# Substitutions in a minibinder against an Amycolatopsis anti-anti-sigma factor

The starting design is a helical minibinder of 63 residues. It lays its second and third helices, and the loop between them, against a helical face of its target, an anti-anti-sigma factor from Amycolatopsis.

Target sequence: MQLTIRHVGVTVAVVTVTGALTPVTAPSLLTEGVALIDTGRRNLVLDLTEVPSCDSTGTGVFQDLHHLAGNVSGKVVLTAIRGPVQRQLERAGLIGLVPTTITPGDALRAVGAEPDTTDGRAHPAAG

Starting design: MTPEEIERIARELAEKYGLSKEQLRQVRKFMREFVKRYPGLEDELYERIMALLIRYIKKKFPN

A model of the two together, with the target as the first chain:
């Protein structure tokens, strides 16, 4: 499993997860998420595009990061969720508790970040 | 990390930040549940999580 971190503004980080979330790999996501929150990036977008599967340890990490972010007035948003991960979120009861969106751009709006110019559908004021 | 180690670290942080007994109870309750979910994590991570909780508690219940 690999993690890629992109900072957005002062309080947001986009964490792109690549690979399955298992008891062996999920602790790395927790560790990195806690470090981001502790340094002030309390709003986490977890981009799950490349996550083919997730077990209860993975959904536990999503829940724990969401709780910890909430303790400092932030939140976790999950995005780009594939079918098997969606089913696991439903089984874990996280749908409706941890915000989810279809696209990373929607997730950035949900945490109060303006989409980057690369996502820049909001700026065609000329059209 | 054991329940005894969590209590020791939580008390150390509570003394450092001036937590009340009720605030300390809230931190220990959360960490007890958290350790059940992740019993084999490094102590450094548990300490970071406790510090985050203490920042929240100090904000919500200033002494």
């Amino acid at each position: 499993m690999q993690l890629t971190i992109r900072h957005v503004g002062v309080t947001v980080a986009v964490v792109t997860v690549t690979g399955a979330l298992t008891p062996v790999t999920a602790p790395s996501l927790l560790t990195e998420g806690v470090a981001l929150i502790d340094t002030g990036r309390r709003n986490l977008v977890l981009d799950l595009t490349e996550v083919p599967s997730c077990d209860s340890t993975g959904t536990g990490v999503f829940q724990d990061l969401h709780h910890l972010a909430g303790n400092v007035s932030g939140k976790v948003v999950l995005t780009a969720i594939r079918g098997p991960v969606q089913r696991q979120l439903e089984r874990a009861g996280l749908i409706g508790l941890v915000p989810t969106t279809i696209t990373p751009g929607d997730a950035l709006r949900a945490v109060g970040a303006e989409p980057d110019t690369t996502d820049g559908r909001a700026h065609p004021a000329a059209g | 990390m054991t329940p005894e180690e969590i209590e020791r670290i939580a008390r150390e942080l509570a003394e450092k930040y001036g937590l009340s007994k009720e605030q300390l109870r809230q931190v220990r309750k959360f960490m007890r549940e958290f350790v059940k979910r992740y019993p084999g994590l490094e102590d450094e991570l548990y300490e970071r999580i406790m510090a985050l909780l203490i920042r929240y508690i100090k904000k919500k219940f200033p002494n």

From helix 2 and the loop, the binder's Phe34, Arg37 and Tyr38 gather around the target's Asp64. Along helix 3, the binder's Leu45, Ile49 and Leu52 cover a largely hydrophobic patch that includes the target's Val34, Ile37 and Leu68. All structures and binding effects described here are predicted by computation, not measured. Each candidate is made from, and compared with, the current lead, meaning the best design up to that point.

## Around the target's Asp64

The binder's Tyr38 rests against the target's Leu30, Val61 and Asp64, and hydrogen-bonds to Asp64 and the backbone of Gly60 and Val61. Is predicted binding preserved, improved, or reduced following Tyr38→Gly?

Reduced. The candidate cannot be placed reliably on the target, so its contacts are unknown. Glycine removes both ring and hydroxyl, which probably costs packing and hydrogen bonds while loosening the loop.

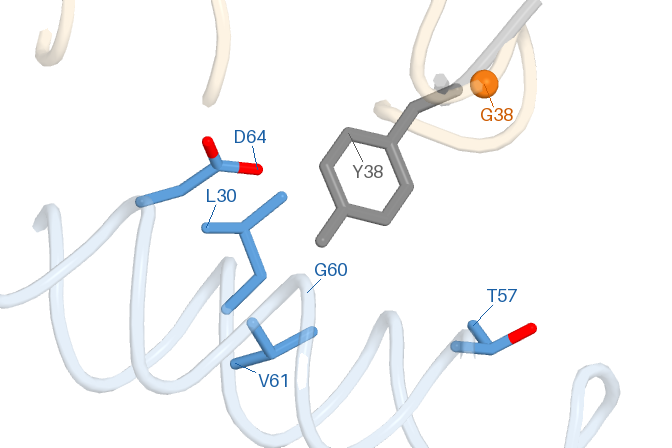
Tyr38→Gly laid onto the earlier design's pose, with the old side chain gray, the new residue orange, and the target's Leu30, Gly60, Val61 and Asp64 blue. These views use one predicted model apiece and draw its polar contacts as dashes; the text counts only contacts that most of the models share.

Next door on helix 2, the binder's Arg37 lies against the target's Gly60 and forms a salt bridge with Asp64. What is the net effect on modelled binding of Arg37→Tyr?

A net loss, with no dependable bound arrangement. A neutral tyrosine cannot supply the charge that pairs with the aspartate, which is the likely cost.

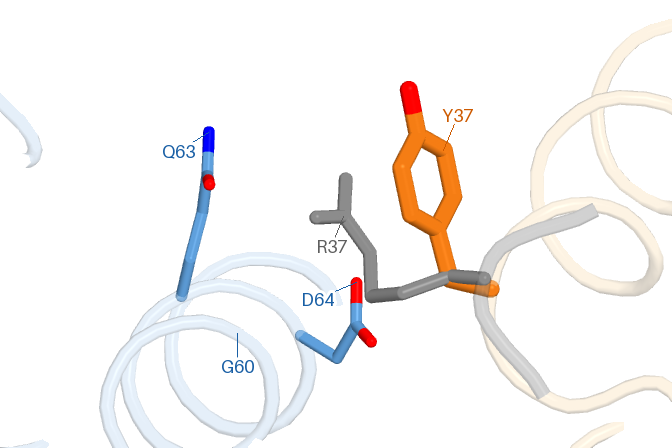
Arg37→Tyr laid onto the earlier design's pose, beside the target's Gly60, Gln63 and Asp64.

One candidate replaces both the loop tyrosine and the binder's Tyr56, which leans on the target's Asn71 from helix 3. What is the expected outcome of Tyr38→Glu with Tyr56→Arg?

Probably diminished binding. How this candidate sits is uncertain. Glutamate could be repelled by the target's Asp64, but the effects of the two substitutions cannot be separated. The starting design remains the current lead.

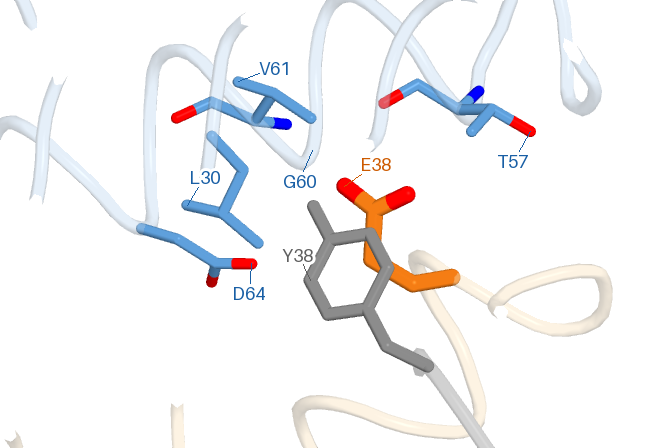
Tyr38→Glu, with the target's Leu30, Gly60, Val61 and Asp64.

## Helix 3 and the adjoining loop

The binder's Leu53, on helix 3, only grazes the target's Leu68 and Asn71. Does Leu53→Glu preserve, improve, or reduce predicted binding?

It improves it by a large margin. The glutamate hydrogen-bonds to the target's His67 and Asn71 and also lies against His67. The gain plausibly comes from exchanging an underused hydrophobic group for a carboxylate that accepts hydrogen bonds from these polar neighbours. This candidate becomes the current lead.

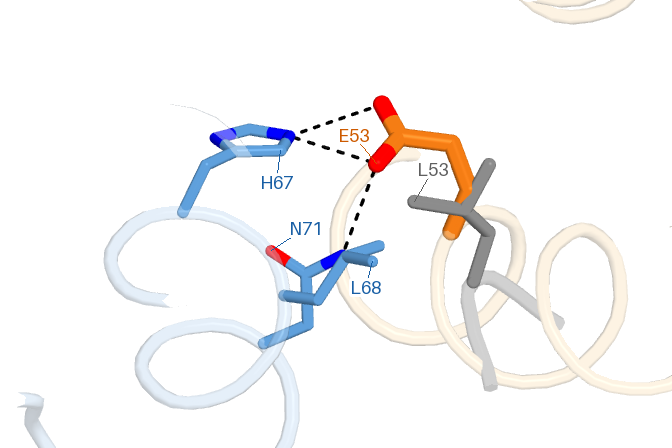
Leu53→Glu, with the target's His67, Leu68 and Asn71.

One helical turn earlier, the binder's Ile49 nestles against the target's Val34 and Leu68. What is the net effect on computed binding when the current lead takes Ile49→Gln?

A large net loss, and no trustworthy placement emerges. An amide between these hydrophobic side chains would probably give up its water without finding hydrogen-bond partners.

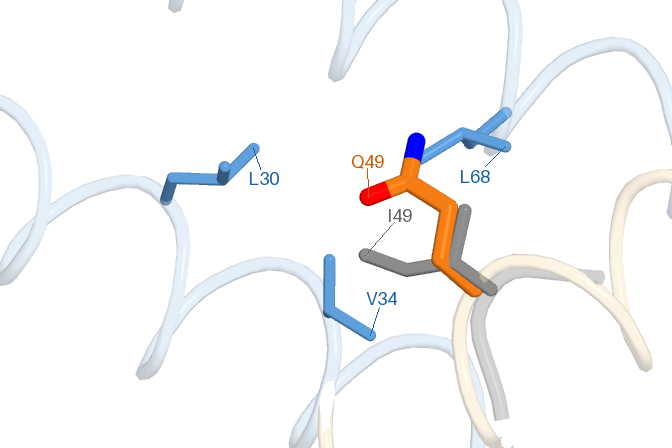
Ile49→Gln, with the target's Leu30, Val34 and Leu68.

In the current lead's loop, Leu41 lightly brushes the target's Pro27, Leu30 and Thr31. What binding outcome is expected of Leu41→Ile?

Probably diminished binding. The isoleucine keeps no consistent contact with the target. So little contact is lost that it hardly explains the result, though branching next to the backbone may suit the loop less well.

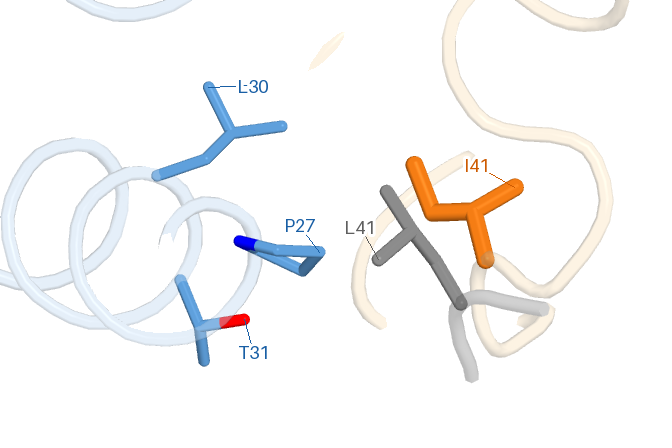
Leu41→Ile, with the target's Pro27, Leu30 and Thr31.

The reverse exchange, Ile49→Leu, keeps a hydrocarbon of equal size at the position touching the target's Val34 and Leu68. Is predicted binding preserved, improved, or reduced?

Greatly reduced. The leucine meets the target's Leu30 and Val34 but leaves Leu68, and the binder's Phe34 loses its contact with that same Leu30. The shape of the side chain appears to matter here, beyond its hydrophobicity.

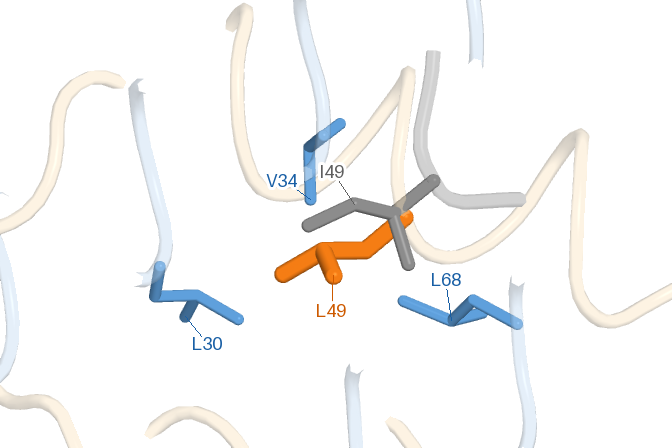
Ile49→Leu, with the target's Leu30, Val34 and Leu68.

In the current lead, Tyr38 still covers the target's Leu30, Val61 and Asp64 and hydrogen-bonds to Asp64, while Arg55 of helix 3 now lies on the target's Val72. What is the net effect on modelled binding of Tyr38→Leu with Arg55→Thr?

A net loss. The leucine only skims the target's Leu30, Thr57, Val61 and Asp64, and the threonine scarcely reaches its Asn71. The binder's Glu53 also stops packing against the target's His67. Both replacements may be too short, but neither can be blamed alone.

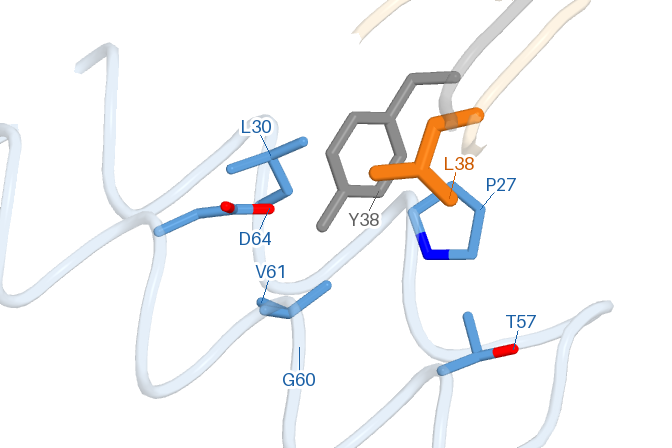
Tyr38→Leu, with the target's Leu30, Thr57, Val61 and Asp64.

## Between the target's Ile37 and Asn71

The binder's Leu52, on helix 3, contacts the target's Ile37 and Leu68, and its backbone hydrogen-bonds to the target's Asn71. What is the expected outcome of Leu52→Ser?

Probably diminished binding. Serine keeps the backbone bond and adds another hydrogen bond to Asn71, but the hydrophobic contacts disappear. The new bond apparently does not repay the lost packing.

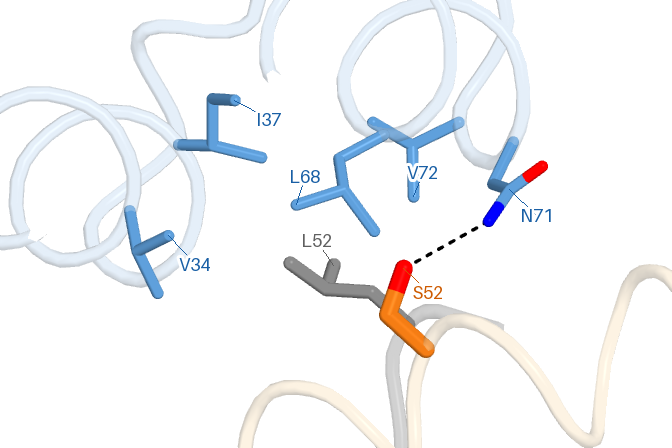
Leu52→Ser, with the target's Ile37, Leu68 and Asn71.

Leu52→Asn replaces the same leucine, against the target's Ile37 and Leu68, with an amide. Is predicted binding preserved, improved, or reduced?

Improved. Asparagine hydrogen-bonds to the target's Asn71 and to the backbone of Leu68, and it packs against both residues. Unlike serine, it seems large enough to fill the space while making polar contacts. The current lead now carries Asn52 and Glu53.

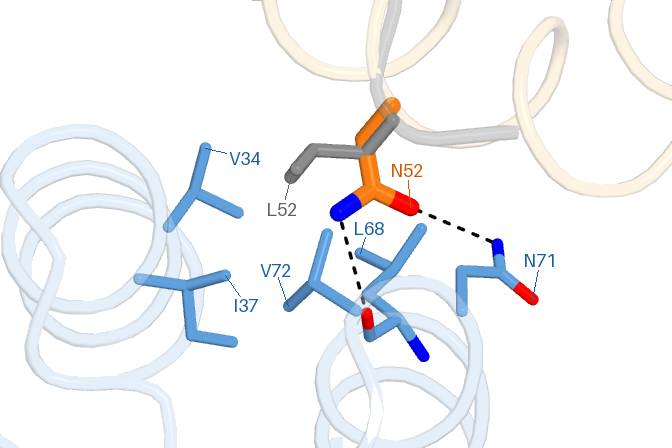
Leu52→Asn, with the target's Ile37, Leu68 and Asn71.

## Over the target's Val34 and Leu68

On helix 3, the binder's Leu45 sits on the target's Thr31 and Val34, next to where the binder's Ile49 meets Val34 and Leu68. What is the net effect on computed binding of Leu45→Pro with Ile49→Leu?

A large net loss. Proline retains only Thr31, while the new leucine reaches both of the isoleucine's partners. Proline can distort a helix, but Ile49→Leu has already fared badly alone, so the proline's share is unclear.

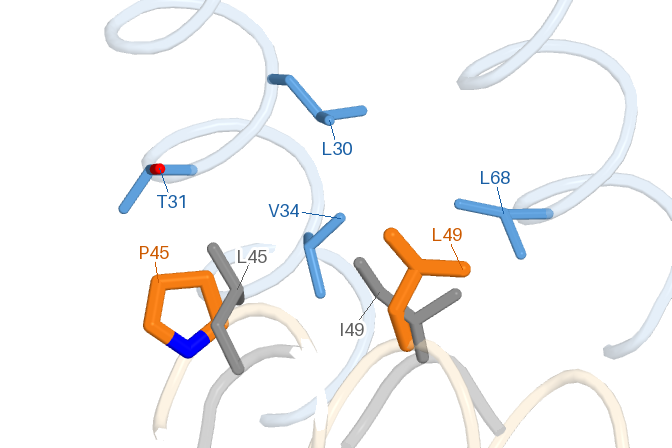
Leu45→Pro and Ile49→Leu, with the target's Leu30, Thr31, Val34 and Leu68.

With Asn52 in place and Leu45 intact, the binder's Ile49 spans the target's Val34 and Leu68 as before. What is the expected outcome of Ile49→Leu alone in this setting?

Probably much diminished binding. Leucine touches the same target residues, so the contacts do not explain the drop. Isoleucine's branching may give a closer fit. The result also shows that a large predicted loss needs no proline.

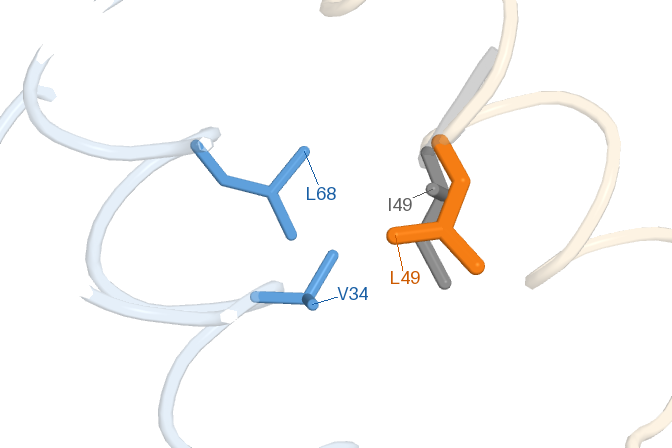
Ile49→Leu, with the target's Val34 and Leu68.

The binder's Phe30, on helix 2, makes only glancing contact with the target's His67. Is predicted binding preserved, improved, or reduced when Phe30→Tyr accompanies Ile49→Leu over the target's Val34 and Leu68?

Greatly reduced. The tyrosine finds no lasting partner, the leucine holds only Val34, and the binder's Phe34 comes away from the target's Leu30. Ile49→Leu could account for the loss by itself, and the tyrosine does not rescue it.

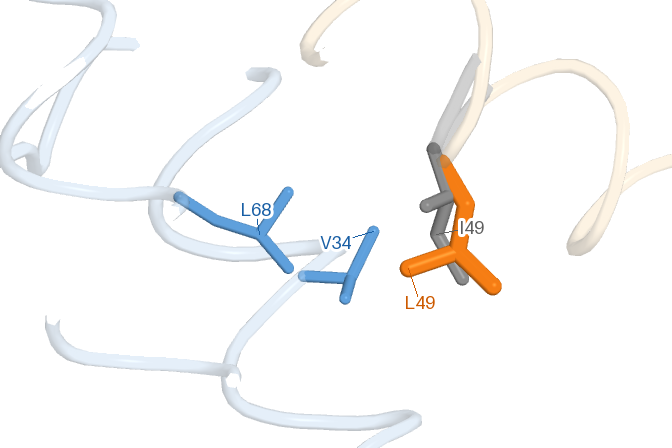
Ile49→Leu in the paired candidate, with the target's Val34 and Leu68.

## Facing the target's Asp38, Asp64 and Val72

The binder's Arg48, on helix 3, is just within reach of the target's Val34 and Asp38. What is the net effect on modelled binding of Arg48→Lys?

Essentially no net effect. Lysine settles against Asp38 and forms a salt bridge with it, but such a pair may be worth little if water competes for both charges. The current lead keeps its arginine.

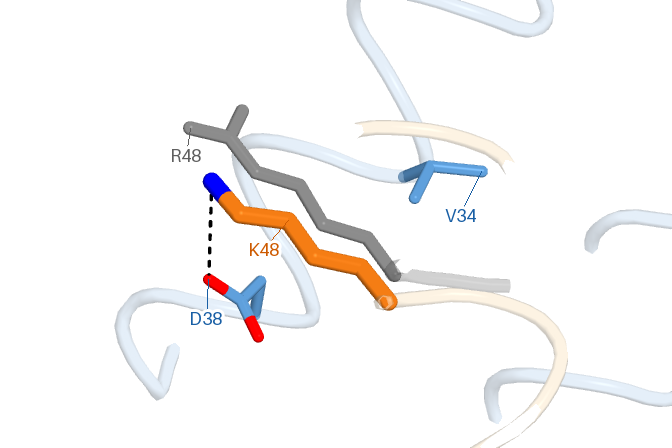
Arg48→Lys, with the target's Val34 and Asp38.

On helix 2, the binder's Phe34 presses against the target's Leu30 and Asp64. What is the expected outcome of Phe34→Tyr together with Arg48→Lys?

Probably improved binding. The tyrosine contacts the target's Asp64 but not Leu30, and the lysine rests on its Asp38. Elsewhere, the binder's Glu53 shifts its packing from the target's His67 to Leu68, and the binder's Tyr56 leaves the target's Asn71. Since lysine alone changes little, the tyrosine is the likelier cause, by itself or in combination. No new hydrogen bond appears, and the contacts offer no clear explanation. Both substitutions pass into the current lead.

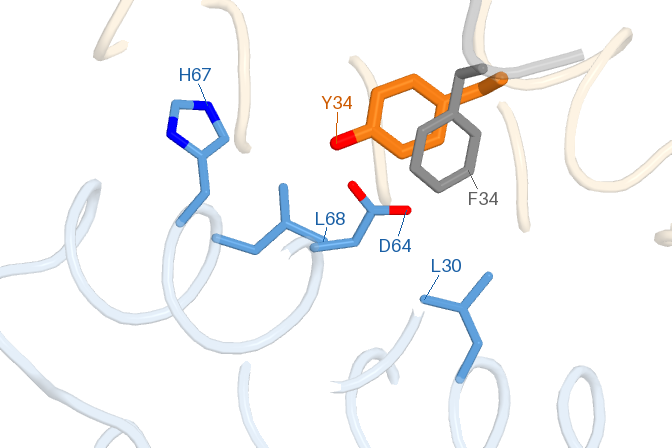
Phe34→Tyr, with the target's Leu30, Asp64, His67 and Leu68.

The binder's Arg55 continues to lie against the target's Val72. Is predicted binding preserved, improved, or reduced following Arg55→Phe?

Greatly reduced, with no reliable position on the target. A rigid ring may fit poorly where a flexible chain does well. Charge may also matter, since this arginine pairs with the target's Asp38 in the starting design.

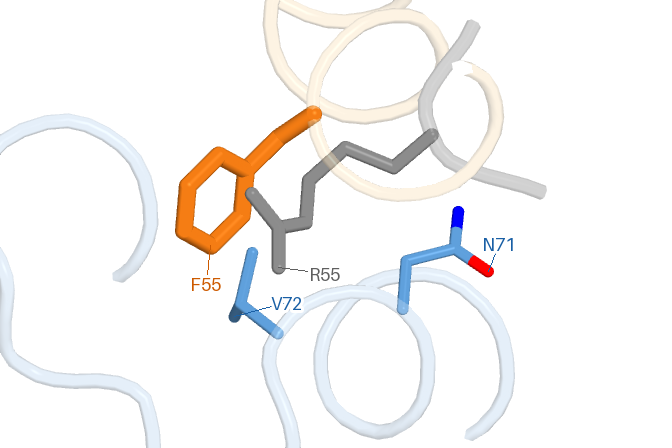
Arg55→Phe, with the target's Asn71 and Val72.

## The interface as a whole

The best design of the series carries Phe34→Tyr, Arg48→Lys, Leu52→Asn and Leu53→Glu. It is predicted to bind far better than the start, and its interface is modelled with confidence.

Final design: MTPEEIERIARELAEKYGLSKEQLRQVRKFMREYVKRYPGLEDELYEKIMANEIRYIKKKFPN

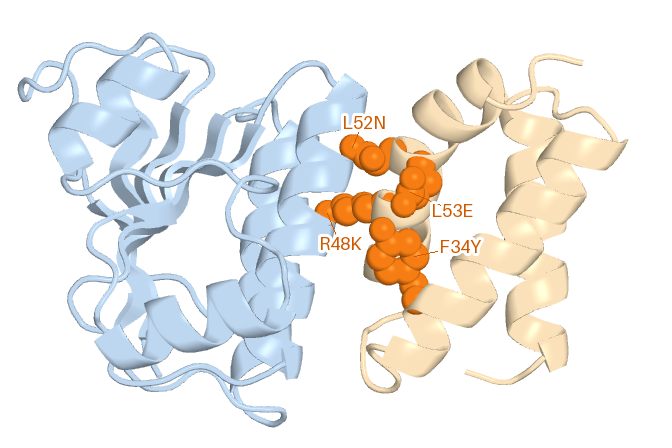
The final complex, with the target pale blue, the binder pale orange, and side chains that differ from the start as orange spheres.

The predictions favor a hydrophobic centre flanked by polar contacts. At the centre, the binder's Ile49 covers the target's Val34 and Leu68, with the binder's Leu45 alongside. On one flank, the target's Asp64 is best served by arginine at binder position 37 and tyrosines at 38 and, probably, 34. On the other, the target's His67, Asn71 and Leu68 backbone call for side chains that both pack and hydrogen-bond, here the binder's Asn52 and Glu53.

Elsewhere in the binder, the predictions favor keeping Leu41 and Arg55, and accept either lysine or arginine at 48. They argue against stripping the side chain from 38, exchanging the charge at 37 for a ring, or shrinking 52 to serine. Most strongly, they disfavor phenylalanine at 55 and replacing Ile49 with glutamine or even the closely related leucine.